Mutants of a nanobody against a Bacteroidota protein-tyrosine-phosphatase

A phenylalanine on a helix near the N-terminus was the landmark of this site on the target, a protein-tyrosine-phosphatase from Bacteroidota. The binder was a 115-residue nanobody (VHH), numbered here sequentially along the chain and not by an antibody scheme. Every structure and binding outcome below was predicted by computer, and none was measured.

Target sequence: MQERPKFLVVCGKNKKRSRTAEFIFKNDERFYIRSVGVSPKSNRKITENDINWADLILVMENDHKQKIKKIYSHLEIPTIETLNIPDEYEFMDEELIEILTEKINSFL

Starting nanobody, the first baseline: EVQLVESGGGLVQAGESLRLSCAASGSTRGITLMGWYRQPPGKQREGVAAINSGGDTIYAESVKGRFAISKANAKNTVYLQMNSLRPEDTAVYYCKVFRLSRSYWGQGTQVTVSS

The first mutant combined T32W in the binder's CDR1 with N52Q in CDR2, and computed binding went down. Both replacements enlarged a side chain, but neither the start nor the mutant could be placed reliably on the target, so no contacts explained the drop.

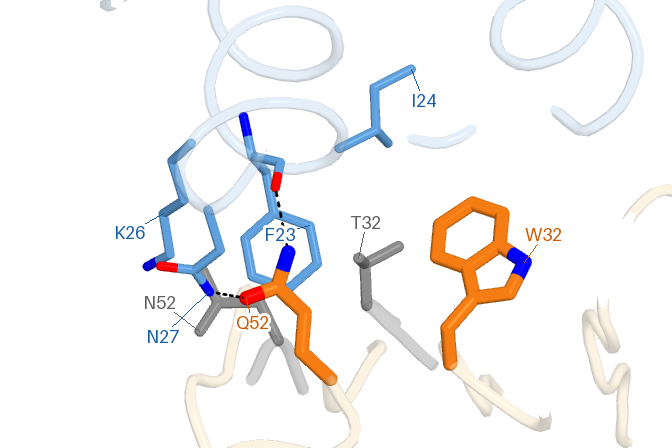
Binder T32W and N52Q near target F23, I24, K26 and N27, with old side chains gray, new ones orange and target residues blue. The close-ups each come from a single predicted structure, whose polar contacts are dashed; the text follows the consensus of the predictions, so the two can differ.

N52D with I58L, both in CDR2, was predicted to bind worse than the start. The pair added a negative charge and moved a side-chain branch, but the binding geometry was still uncertain, and the start remained the baseline.

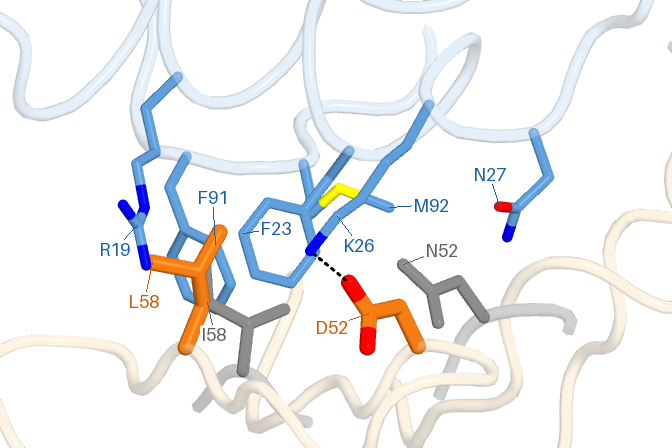
Binder N52D and I58L with target R19, F23, K26 and F91.

With L33F in CDR1, computed binding went up sharply. The nanobody now took a defined position, with its F33 against target F23 and I24. A broad aromatic ring probably covered this hydrophobic stretch of helix better than leucine could. This mutant became the baseline.

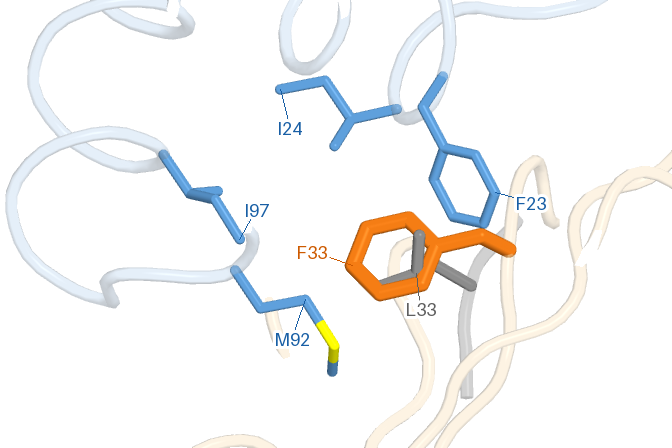
Binder L33F beside target F23, I24, M92 and I97.

F98L in CDR3 was predicted to bind far worse. The binder's phenylalanine had spanned target I24, I97 and T101, whereas leucine reached only I24. Binder T32, N52 and S53 also lost contacts with the target loop at K26 and D28, although binder D56 gained a salt bridge to K26. Leucine seemed too small to bridge the target's helices.

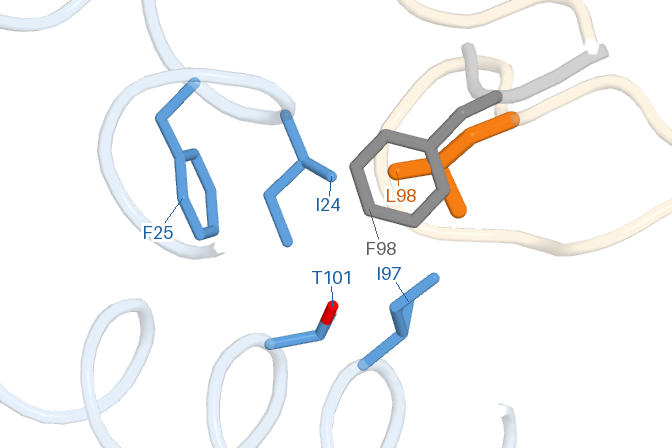
Binder F98L facing target I24, F25, I97 and T101.

Pairing I51L in CDR2 with F98W sent computed binding far down. Binder position 51 only grazed target F23 with either side chain. Tryptophan lay against target I97, E98 and T101 but left I24, and binder T32 lost its hydrogen bond to the I24 backbone. The larger ring may have shifted the nanobody, though the two replacements were not tested separately.

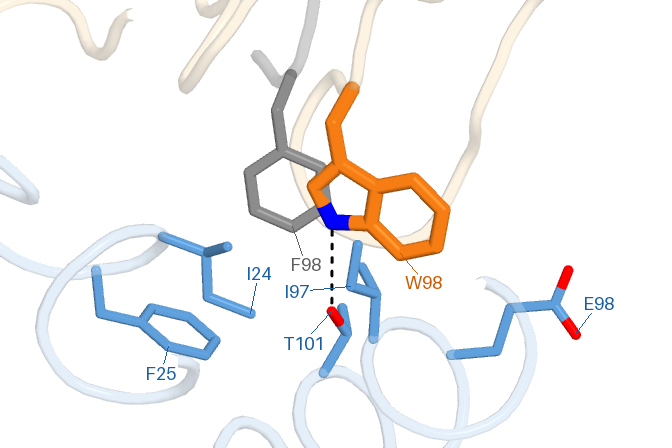
Binder F98W among target I24, F25, I97, E98 and T101.

The mutant carrying I58L and, in CDR3, S101H was predicted to bind worse. Binder S101 had hydrogen-bonded to target R30 and N105, while histidine merely rested on target T101. Leucine at binder position 58 kept target F23 and F91 and exchanged M92 for R19. Binder T32 again lost its bond to the target backbone. The missing hydrogen bonds were a plausible cause, but either replacement could have contributed.

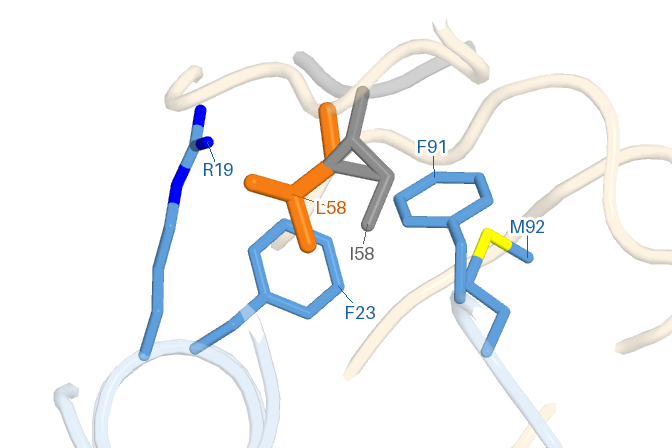
Binder I58L next to target R19, F23, F91 and M92.

Computed binding went up with D56E in CDR2. Glutamate kept the negative charge and, like aspartate, lay against target F23. The gains appeared elsewhere: binder T32 met target K26, binder F98 met target F25, and binder L100 met target R30. The longer side chain may have let the interface settle more closely. E56 joined F33 in the baseline.

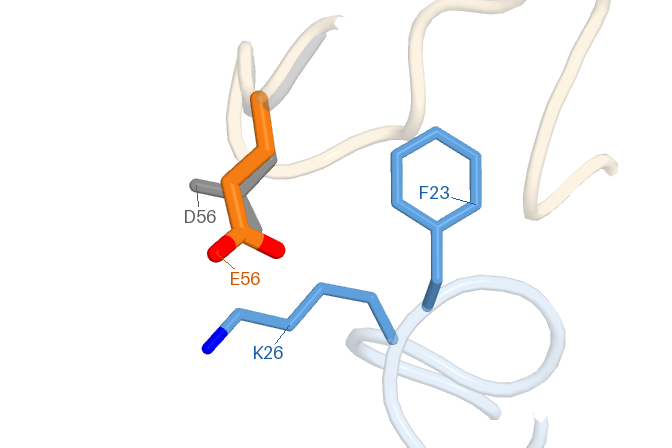
Binder D56E alongside target F23 and K26.

F98L, tried again on this new baseline, was predicted to bind worse. Leucine held on to target I24 and T101 but lost F25, and binder T32 parted from target K26. New contacts from binder F33 to target I97 and from binder S101 to target N105 did not compensate. The penalty was smaller than before, but again suggested that phenylalanine filled this space better.

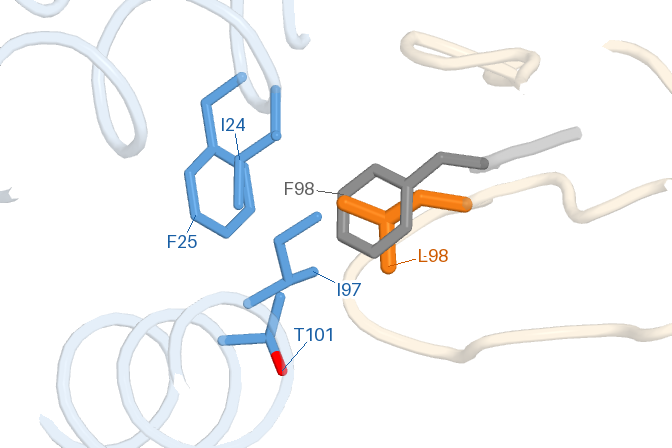
Binder F98L with target I24, F25, I97 and T101.

N52D on its own drove computed binding steeply down. Aspartate still touched target F23 and K26, and both it and binder E56 formed salt bridges with K26. However, the asparagine's hydrogen bond to the F23 backbone disappeared, as did the bond from binder T32 to the target I24 backbone. Asparagine can donate a hydrogen bond to a backbone carbonyl and charged aspartate cannot, which probably mattered more than the new charge pairing.

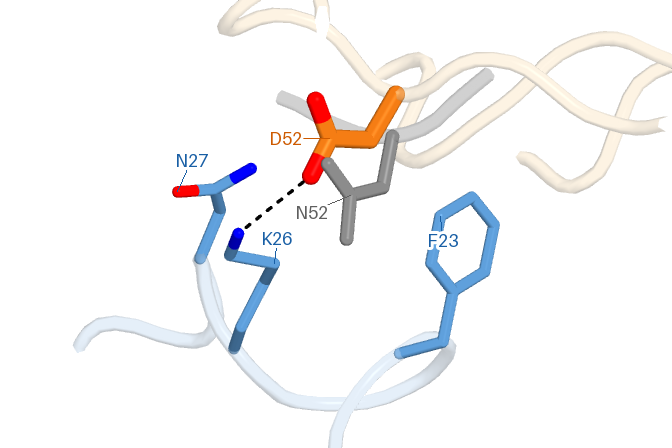
Binder N52D near target F23, K26 and N27.

I58A together with S103N in CDR3 was predicted to bind better. Alanine stayed in touch with target F23 and F91 while giving up M92, and binder position 103 made no lasting target contact as either serine or asparagine. A smaller side chain may have eased crowding beside F23, but the contacts did not clearly explain the gain or assign it to one replacement. Both were carried into the baseline.

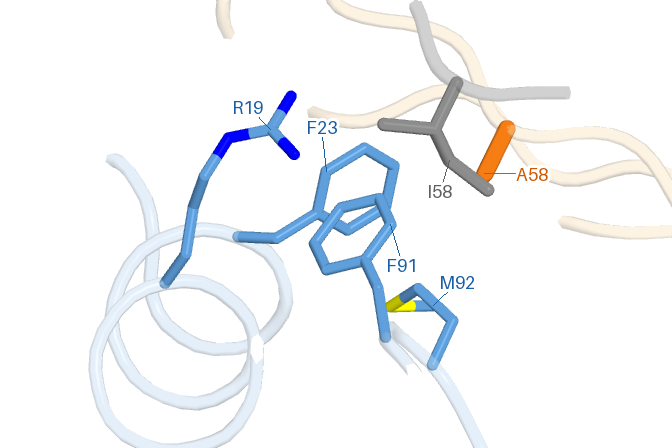
Binder I58A beside target R19, F23, F91 and M92.

G54S in CDR2 left computed binding about level. Glycine had only brushed target K26 and N27, whereas serine leaned on K26, and binder S53 gained a hydrogen bond to that residue's backbone. In exchange, binder T32 and N52 lost their packing on K26, as did S53 on N27. The changes apparently cancelled, and the baseline kept its glycine.

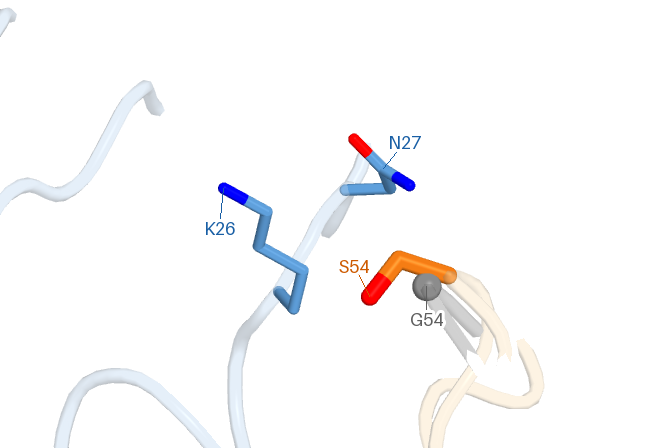
Binder G54S by target K26 and N27.

The combination of I51P and, in CDR3, L100I was predicted to bind much worse, and the complex no longer had a reliable arrangement. Binder I51 had scarcely reached target F23, while binder L100 had rested on target E29 and R30. Proline might have distorted the strand leading into the CDR2 loop, or the β-branched isoleucine might have fitted poorly; the mutant could not distinguish these possibilities.

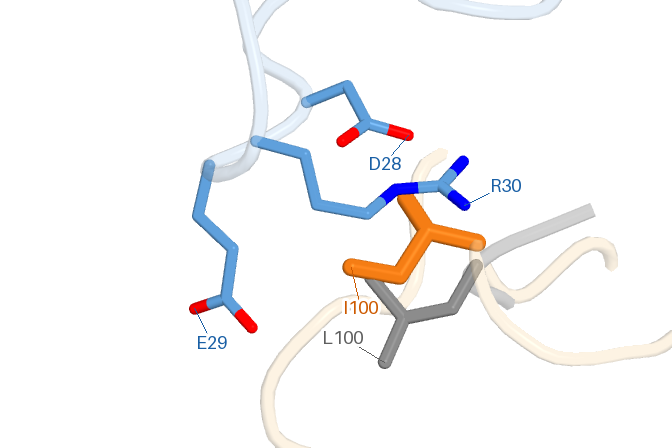
Binder L100I, laid onto the earlier design's pose, with target D28, E29 and R30.

When T32W was combined with the reversion F33L, computed binding went far down and the nanobody lost its defined position. In the baseline, binder T32 bonded to the target I24 backbone and nestled against F25, K26 and D28, while binder F33 covered target F23, I24 and M92. Losing the ring likely hurt, given the earlier L33F result, and tryptophan may also have been too bulky for the threonine's place.

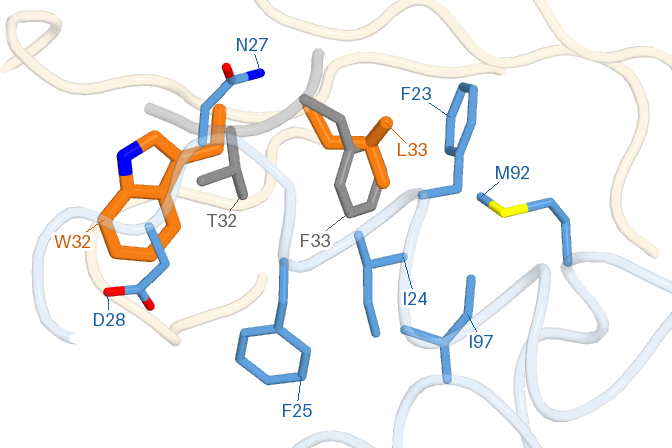
Binder T32W and F33L amid target F23, I24, F25, D28 and M92.

S101F was predicted to bind far worse. The new ring touched a broad patch of the target, comprising F25, R30, F31, T101, I104, N105 and L108, but it could not make the serine's hydrogen bonds to R30 and N105. Binder F98 also came away from target I24. The added packing apparently did not repay the lost polar contacts and the disturbance to its neighbors.

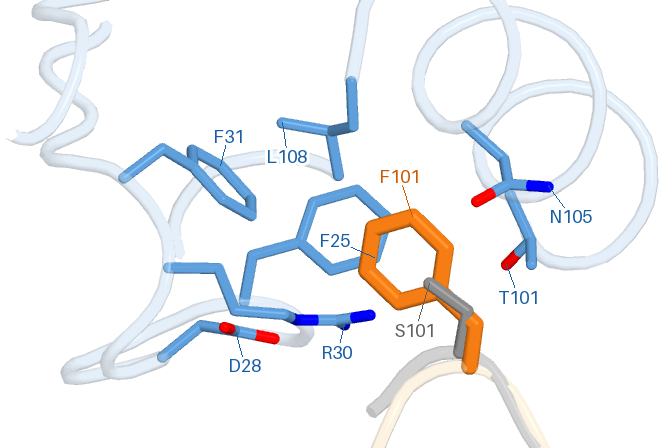
Binder S101F among target F25, R30, F31, T101, N105 and L108.

Computed binding also went down heavily with S101T. Threonine retained a hydroxyl, yet it only lay against the target's T101 and N105, without the serine's hydrogen bonds to R30 and N105. Binder L100 lost target E29 as well. The extra methyl group may have turned the hydroxyl away from its partners. Loss of these bonds was common to histidine, phenylalanine and threonine at this position.

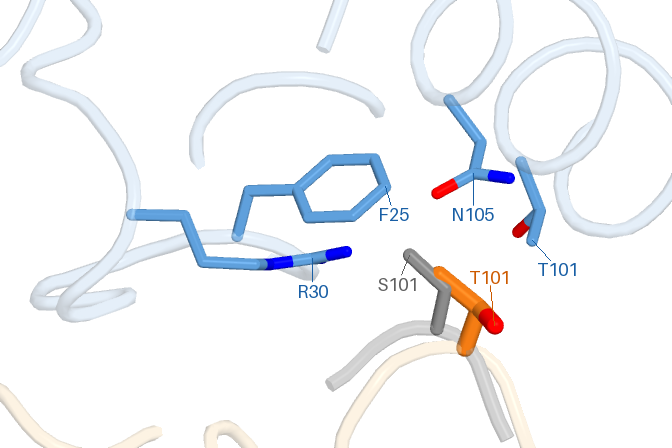
Binder S101T facing target F25, R30, T101 and N105.

G54A with T57K, both in CDR2, was predicted to bind about as well as the baseline. Alanine leaned on target K26 much as serine had. Binder S53 again gained a bond to the K26 backbone while losing its packing on target N27, and binder T32 lost K26. Binder position 57 only skimmed target F23 before and after. Neither replacement was kept.

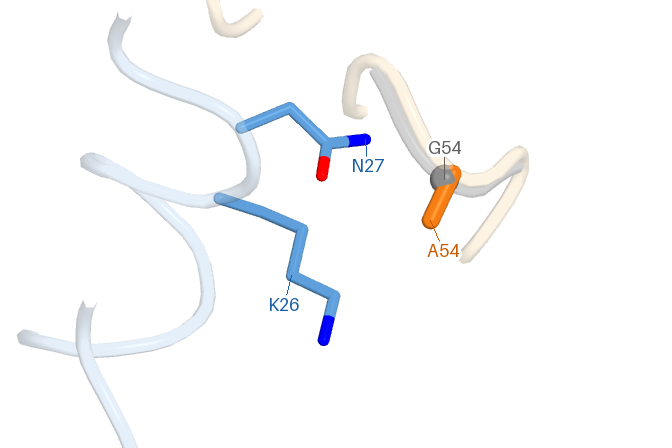
Binder G54A near target K26 and N27.

With T32S and F33D in CDR1, computed binding went sharply down, and no dependable placement on the target remained. Aspartate put a charge where the binder's ring had covered hydrophobic target F23, I24 and M92, which was probably costly. Serine kept the hydroxyl of binder T32 but lacked its methyl group, and its share of the loss was not isolated.

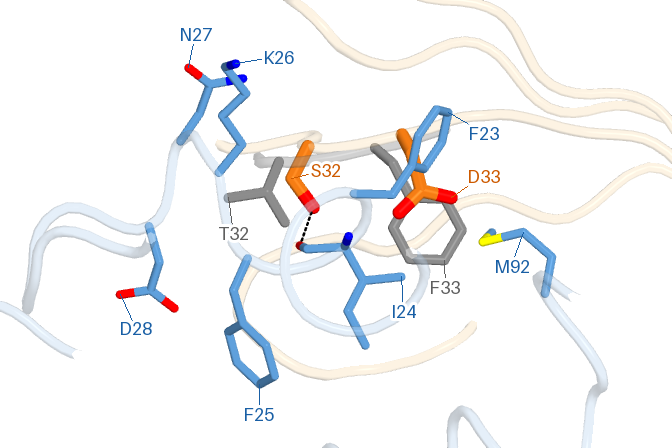
Binder T32S and F33D with target F23, I24, F25, K26, D28 and M92.

The best design overall carried L33F, D56E, I58A and S103N. It was predicted to bind far better than the start, with a confidently modelled interface.

Final nanobody: EVQLVESGGGLVQAGESLRLSCAASGSTRGITFMGWYRQPPGKQREGVAAINSGGETAYAESVKGRFAISKANAKNTVYLQMNSLRPEDTAVYYCKVFRLSRNYWGQGTQVTVSS

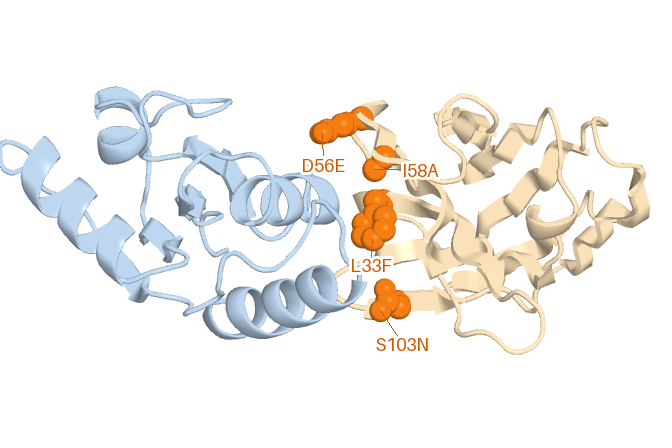
The whole final complex, with the target pale blue, the binder pale orange and the side chains that differ from the start as orange spheres.

The predictions favored a binder that covered the hydrophobic surface around target F23 and I24 with phenylalanines at binder positions 33 and 98. Leucine fared worse at both, as did paired mutants carrying aspartate at 33 or tryptophan at 98. Binder A50, E56 and A58 also surrounded target F23. Glutamate was preferred to aspartate at 56 and reached target R19 in the final model, while alanine at 58 was supported only in company with N103.

Around that core, the predictions favored compact polar side chains with well-placed hydrogen bonds: binder T32 and N52 to the target backbone at I24 and F23, and binder S101 to target R30 and N105. The case for T32 was less direct, since it was never replaced alone. Salt bridges from binder R29 to target E29 and from binder K96 to target E94 were present but untested, and binder positions 54 and 57 tolerated the replacements tried. The changes to avoid were those that removed either phenylalanine or gave up the hydrogen bonds at binder positions 52 and 101, even in return for a salt bridge or broader packing.